# Editing a nanobody against a Bacteroidales nucleotidyltransferase domain

The target is a polymerase beta nucleotidyltransferase domain-containing protein from Bacteroidales.

Target sequence: MYGLSDTVITDICSVFRSFPNIDKVLIFGSRAKGTYSEGSDIDLAAVGENITFNQLMDINIQIEDLGLLYKVDVVDYNKNVGTPIGEHIDRVGLLFYEKQ

Starting nanobody, numbered sequentially along the chain: QVQLQESGGGLVQAGGSLRLSCTASGRTSSIRLMGWFRQAPGKDREFVAAILLSRGTTDNAGSVKGRFTISRDNAKNTVYLQMNSLKPEDTAVYYCAAYARSGRYTGIKYDYWGQGTQVTVSS

The predicted pose of the binder on its target:
């Protein structure tokens, strides 16, 4: 799914599960548009209430520590609303993770 | 094991700009995250901005969004805080902080702190 193995998706989702204020995560960028190459980045937007900067950085660091062969970038959706990246997420974003 | 040195503080008129620098030395390869905090007299220290060194991902406190920009130069082990449209309420001691890999449990705790640099914004 999105050119990613179930193992990669499961490992990334396990990081988000430890943050109960994150309701869902959207994938955007080339993997959401279907224009990705094999080595394309994984662009993720976390959607939740009161995502602190420390939480966001903690998430990014934990994902880096998974040792994946992909560069993963996680942004706070609410802090990007009304920006070019937020508009991109609104147009192409697909569900990657949902709490539960 | 990591030392942080701030520079660039000073006196500036309201509406002006100032650029702070923070250079890391010592075991800099362990640093994952660097940021800026500030403390005004009689107030708690508050978060200003931070940058993830590996990806350049940044965020800012709401009170400074659109006015302050954090950036990095990894070759120089330096982060910058560009402060534009300064207001008297931005007057504070500004501290550089760093998080290293030693925090292996949940929650980011900044392990290293600079001595601080004074920023004073006159009306």
């Amino acid at each position: 799914m999105y050119g990613l193995s179930d193992t990669v998706i499961t490992d990334i989702c396990s990081v988000f599960r430890s943050f109960p204020n994150i309701d869902k995560v959207l994938i955007f960028g080339s993997r959401a548009k279907g224009t990705y190459s094999e080595g394309s980045d994984i662009d993720l937007a976390a959607v939740g209430e009161n995502i602190t900067f420390n939480q966001l950085m903690d998430i990014n660091i934990q994902i880096e520590d998974l040792g994946l062969l992909y560069k993963v970038d996680v942004v706070d959706y609410n802090k990007n609303v009304g920006t070019p990246i937020g508009e991109h997420i609104d147009r192409v974003g697909l569900l990657f993770y949902e709490k539960q | 094991q990591v030392q942080l040195q701030e520079s660039g503080g000073g006196l500036v008129q309201a509406g002006g700009s100032l650029r702070l620098s923070c250079t890391a030395s010592g075991r800099t390869s362990s640093i994952r995250l660097m940021g800026w905090f500030r403390q005004a007299p009689g107030k708690d220290r508050e978060f200003v901005a931070a940058i993830l060194l590996s990806r350049g991902t940044t965020d800012n406190a709401g009170s400074v969004k659109g006015r302050f920009t954090i950036s990095r130069d990894n070759a120089k082990n330096t982060v910058y805080l560009q402060m534009n449209s300064l207001k008297p309420e931005d007057t504070a001691v500004y501290y550089c902080a760093a998080y290293a890999r030693s925090g292996r449990y949940t929650g980011i705790k900044y392990d290293y702190w600079g001595q601080g640099t004074q920023v004073t914004v006159s009306s």

All structures and effects on binding here are computed predictions, presumably reasonable guesses, and none has been measured.

## 1. D59E and Y99H

Do D59E in CDR2 and Y99H in CDR3 leave binding intact? Yes, and they are predicted to improve it. The longer E59 keeps aspartate's packing on target F53 and salt bridge to target K79. H99 only grazes target I61, which tyrosine packed against, while binder Y105 gains a hydrogen bond to target Q62. Neither edit can take sole credit, and this mutant becomes the current lead.

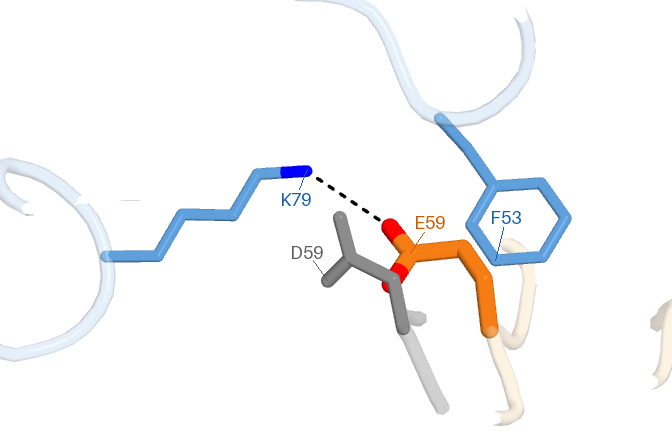
D59E beside target F53 and K79, with the old side chain gray, the new one orange and target residues blue. Dashes in these pictures mark polar contacts in a single prediction; the discussion ignores those that don't recur across predictions.

## 2. R32M

Is R32M in CDR1 expected to enhance or reduce affinity? It is expected to reduce it. Arginine packs on target I61 and forms salt bridges with E64 and D65, on the same helix. Methionine is long but uncharged, and the mutant has no reliable pose, so the lead stands.

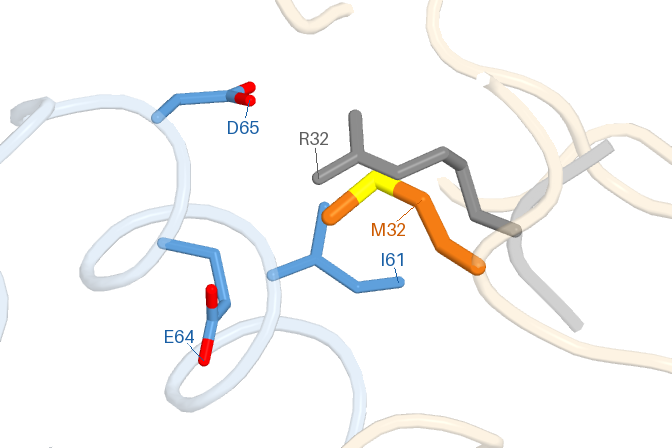
R32M with target I61, E64 and D65.

## 3. R32H

Does R32H improve binding, or is it a liability? It is a predicted liability. Histidine is shorter and mostly neutral, a poor substitute for arginine beside target E64 and D65. Again the pose is uncertain, suggesting that this site needs charge and reach.

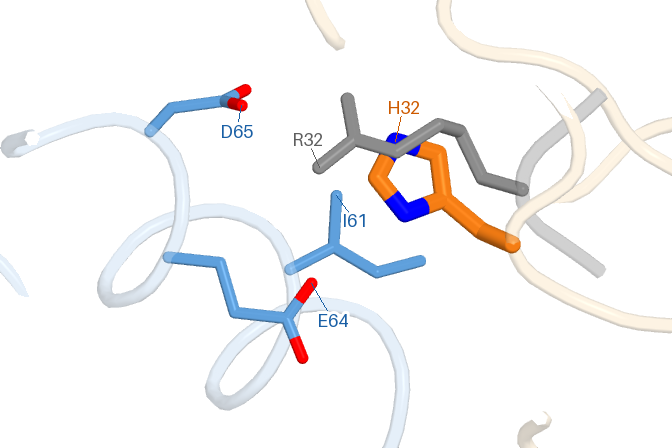
R32H with target I61, E64 and D65.

## 4. G103P

Does binding survive G103P in CDR3? Yes, and it is predicted to improve. Neither glycine nor proline touches the target steadily, and binder Y105 loses its contacts with target D58 and Q62, so contacts do not explain the gain. Proline may stiffen the loop. The edit joins the current lead.

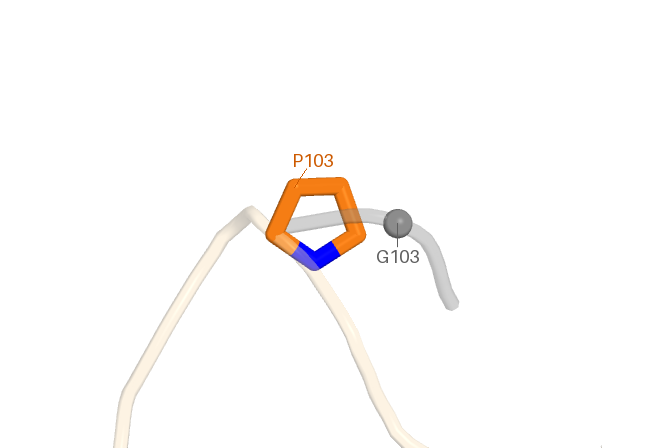
G103P, with no target residue close enough to draw.

## 5. L52F and T57N

Should L52F with T57N, both in CDR2, raise or lower affinity? They are expected to lower it sharply. L52 packs on target M57 and I61, and binder T57 also rests on M57. The mutant cannot be placed confidently. A bulky ring or a polar amide may suit this hydrophobic patch poorly, and both are dropped.

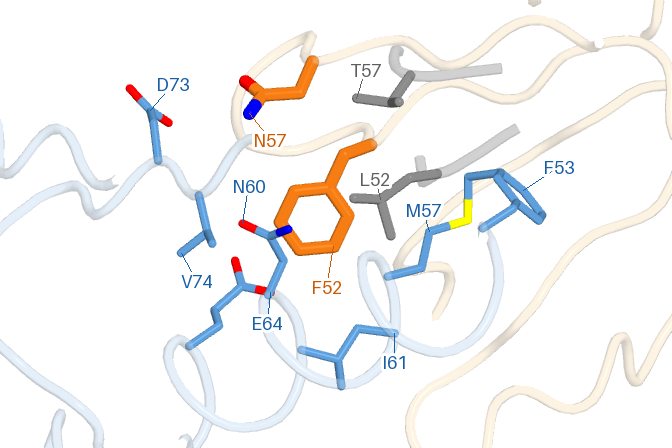
L52F and T57N amid target F53, M57, N60, I61 and E64.

## 6. L33Y and R55V

Do L33Y in CDR1 and R55V in CDR2 help or hinder? They are a large predicted liability. In the current lead, L33 packs on target F53 and M57, and R55 forms a salt bridge with target D73, on a strand. No dependable pose remains; tyrosine may crowd the helix, or valine may fall short of the strand.

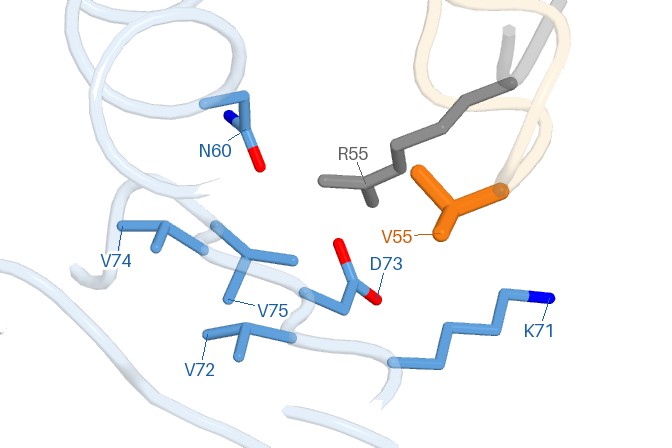
R55V near target N60, K71, V72 and D73.

## 7. S54G

Does S54G in CDR2 leave binding intact? No, it is predicted to impair it. Serine hydrogen-bonds to target E64, which glycine merely brushes. Binder L52 and R55 gain packing on target N60, apparently too little to replace the hydroxyl, so serine stays.

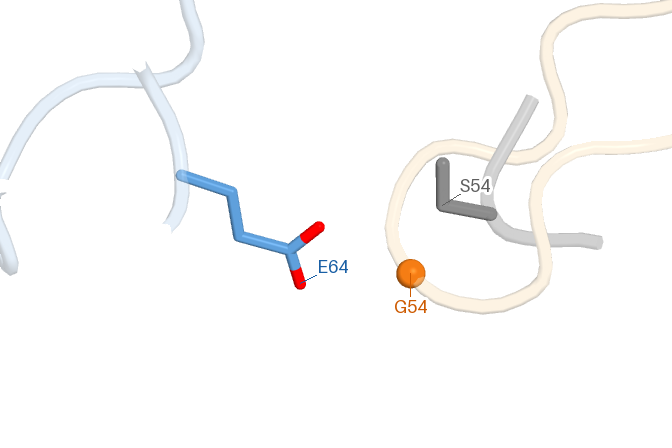
S54G beside target E64.

## 8. T58Y and G107Y

Are T58Y in CDR2 and G107Y in CDR3 expected to enhance or reduce affinity? They are expected to reduce it. Binder position 58 hardly reaches target F53 with either side chain. The backbone of G107 hydrogen-bonds to target D58, but Y107 loses that bond, and binder L33 slips off F53. Glycine probably allows the closer approach, though neither edit is isolated.

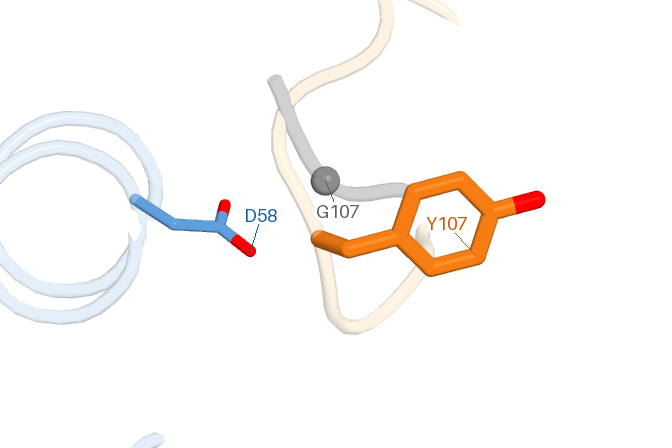
G107Y beside target D58.

## 9. L52V and R101Q

Do L52V in CDR2 and R101Q in CDR3 improve binding, or are they a liability? They are a severe predicted liability. Valine has less reach than the leucine packed on target M57 and I61, and glutamine lacks the charge for R101's salt bridge to target D65. With no trustworthy pose, either could be responsible.

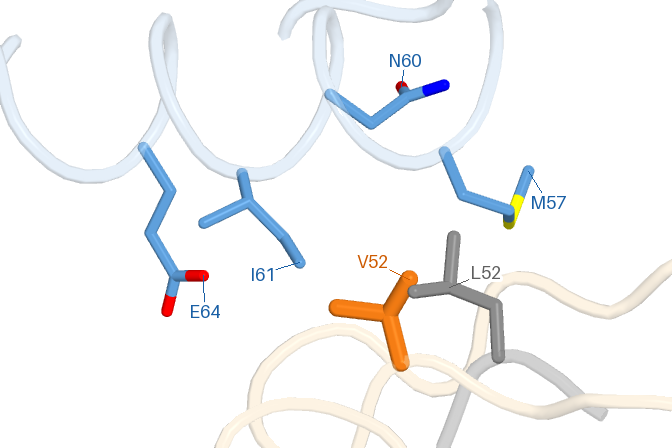
L52V with target M57, N60, I61 and E64.

## 10. E59R and R101V

Does binding withstand E59R in CDR2 and R101V in CDR3? No, it is predicted to suffer badly, and the pose becomes uncertain. E59 packs on target F53; arginine there would bring positive charge near target K79. Valine, meanwhile, cannot reproduce R101's salt bridge to target D65.

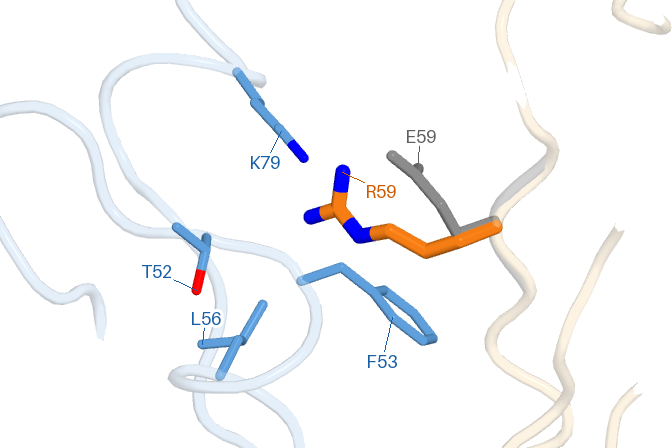
E59R, laid onto the earlier design's pose, with target T52, F53, L56 and K79.

## 11. R32S and L52V

Which way should R32S in CDR1 and L52V in CDR2 move affinity? It is expected to fall steeply. Serine gives up the charge facing target E64 and D65, and both edits shorten side chains that rest on target I61. No convincing pose emerges, as with the earlier replacements of R32.

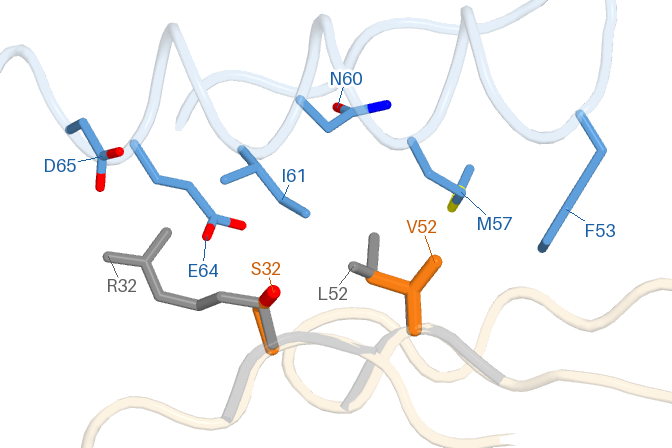
L52V and R32S, laid onto the earlier design's pose, with target M57, I61, E64 and D65.

## 12. L33G and I108H

Are L33G in CDR1 and I108H in CDR3 an improvement or a liability? They are a major predicted liability. L33 covers target F53 and M57, while I108 packs on target N54, M57 and D58. Removing one side chain and making the other polar plausibly uncovers M57, though the mutant cannot be reliably placed.

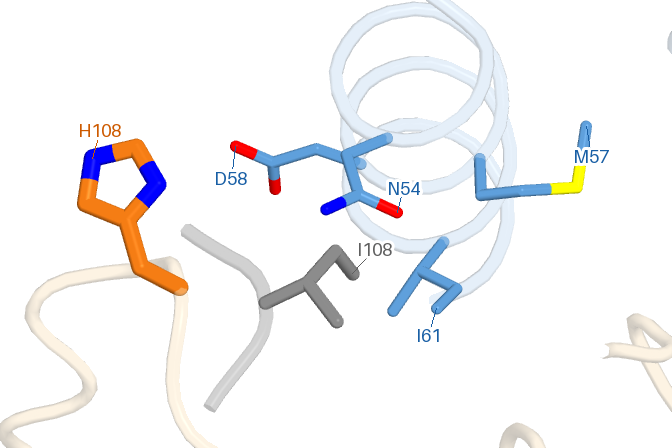
I108H, laid onto the earlier design's pose, with target N54, M57, D58 and I61.

## 13. S54G and I108V

Do S54G in CDR2 and I108V in CDR3 preserve binding? No, they are predicted to impair it greatly, leaving the pose in doubt. Losing the hydroxyl that bonds to target E64 was a milder setback alone. That suggests even one carbon trimmed from I108 matters against target N54, M57 and D58.

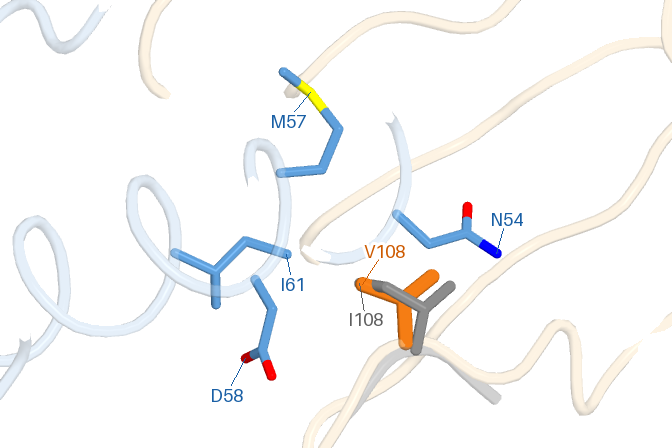
I108V with target N54, M57, D58 and I61.

## 14. R55Y

Is R55Y in CDR2 expected to strengthen or weaken affinity? It is expected to weaken it. Tyrosine trades the salt bridge to target D73 for packing on target V72 and D73 and a hydrogen bond to the V72 backbone. Binder L52 also gains target N60. These new contacts do not explain the decline, and the lead is unchanged.

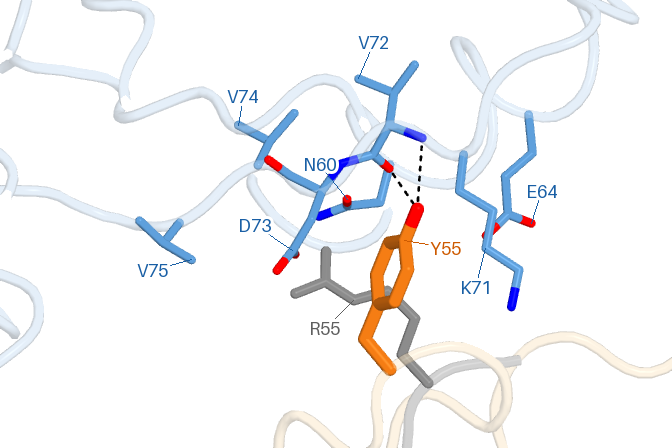
R55Y near target N60, K71, V72 and D73.

## 15. R104G and Y105Q

Do R104G and Y105Q in CDR3 improve binding, or are they a liability? They are predicted to improve it. Neither position holds a steady target contact before or after, but neighbouring T106 now packs on target Q62. Shedding bulk may let the loop settle closer. Both edits enter the current lead.

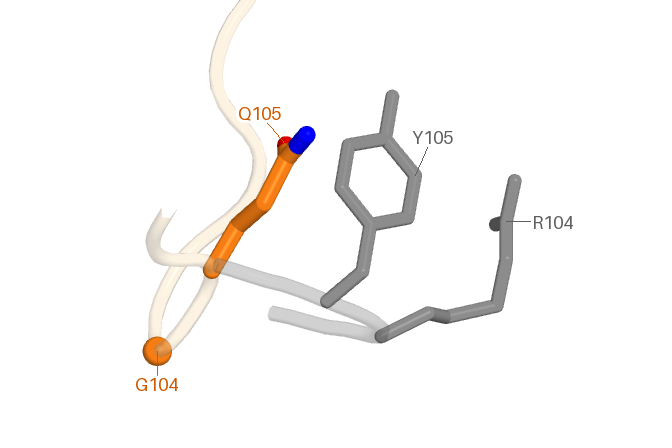
R104G and Y105Q, with the old binder laid onto the new pose and no target residue close enough to draw.

## 16. R55L and E59G

Do R55L and E59G in CDR2 leave binding intact? Yes, with a predicted improvement. R55 packs on target K71 and forms a salt bridge with D73; leucine gives up the bridge but packs on target N60, K71 and D73. G59 largely releases target F53, and the binder's framework F47 packs there instead, perhaps using the vacated room. The pair is carried forward, with the credit undivided.

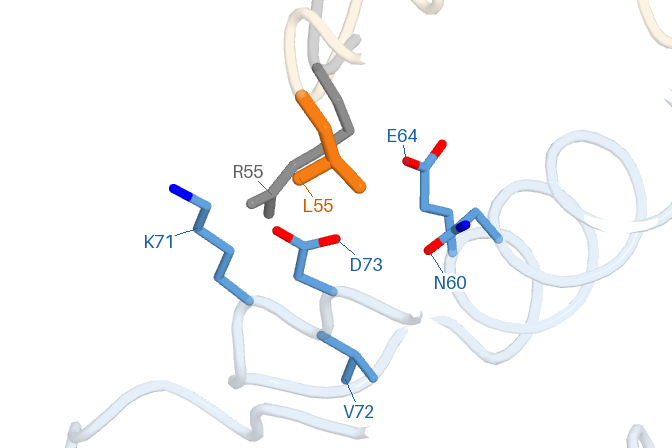
R55L with target N60, E64, K71, V72 and D73.

## 17. G59D and R101K

Are G59D in CDR2 and R101K in CDR3 expected to enhance or reduce affinity? They are expected to reduce it. R101 now packs on target I61 and bridges to both D58 and D65; lysine, lacking arginine's broad charged tip, loses D58. D59 regains packing on target F53, but binder F47 loses it, and binder T106 leaves target Q62. The lead stays.

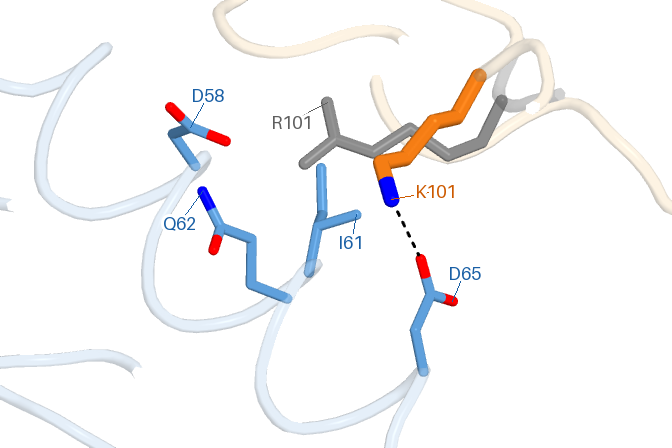
R101K with target D58, I61, Q62 and D65.

## 18. G59W and R101M

Do G59W in CDR2 and R101M in CDR3 help or hurt? They are predicted to hurt greatly. Unlike glycine, tryptophan packs widely, on target F53, L56, M57 and N60. Binder F47 and A50 gain M57, but A50 loses F53 and binder L52 loses M57 and N60. M101 holds none of arginine's contacts. The added packing apparently cannot offset these losses.

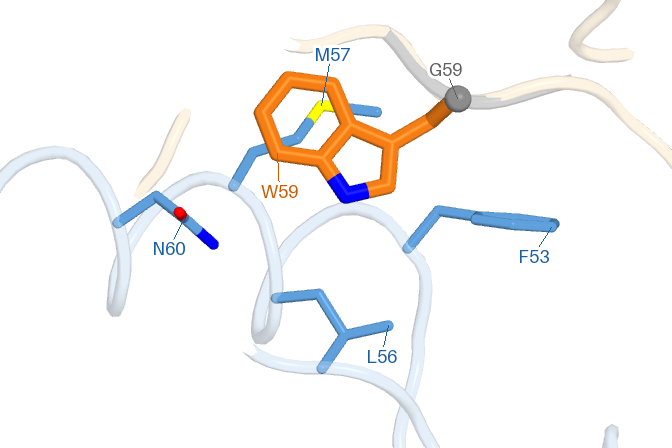
G59W, with the old binder laid onto the new pose, among target F53, L56, M57 and N60.

## 19. R32N and H99S

Does binding hold up under R32N in CDR1 and H99S in CDR3? No, a large loss is predicted. Asparagine still packs on target I61 but forfeits the salt bridges to target E64 and D65. S99 loses histidine's faint touch on I61, and binder T106 leaves target Q62. The missing charge is the likeliest cause, given the other R32 mutants.

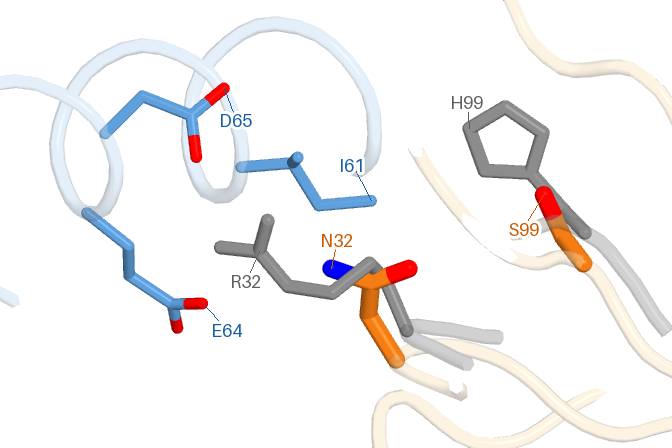
R32N and H99S with target I61, E64 and D65.

## What the predictions favor

The best design is mutant 16, carrying R55L, D59G, Y99H, G103P, R104G and Y105Q. It has a confidently modelled interface and is predicted to bind far better than the start.

Final sequence: QVQLQESGGGLVQAGGSLRLSCTASGRTSSIRLMGWFRQAPGKDREFVAAILLSLGTTGNAGSVKGRFTISRDNAKNTVYLQMNSLKPEDTAVYYCAAHARSPGQTGIKYDYWGQGTQVTVSS

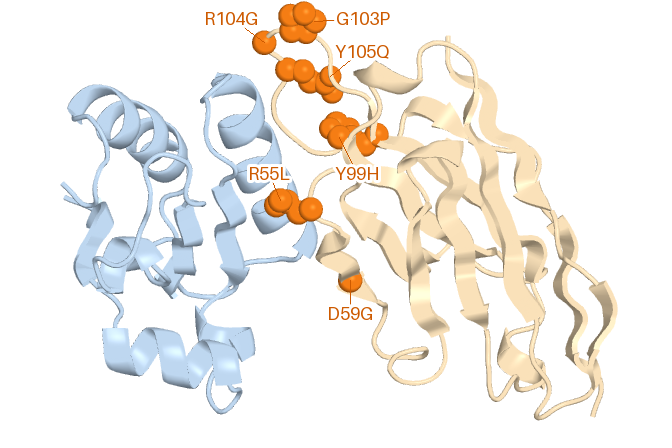
The final complex, with the target pale blue, the binder pale orange and side chains that differ from the start as orange spheres.

The predictions favor a binder that covers the target helix's hydrophobic F53, M57 and I61 while pairing with its acidic D58, E64 and D65. On the binder, that means arginine at 32 and 101, a serine hydroxyl at 54, and glycine at 107, whose backbone bonds to target D58. Aliphatic L33, L52 and I108 supply the packing, supported by F47, A50 and T57, with T106 on target Q62.

There is more freedom at the edges. Leucine at binder 55 is favored together with glycine at 59, and CDR3 positions 103 to 105 accept proline, glycine and glutamine without steady target contact.

The changes to avoid are replacing R32 or R101, removing the S54 hydroxyl, resizing the aliphatic side chains, and placing tyrosine at 55 or 107, although many of these were seen only in paired edits. Extra contacts alone are no assurance of better predicted binding.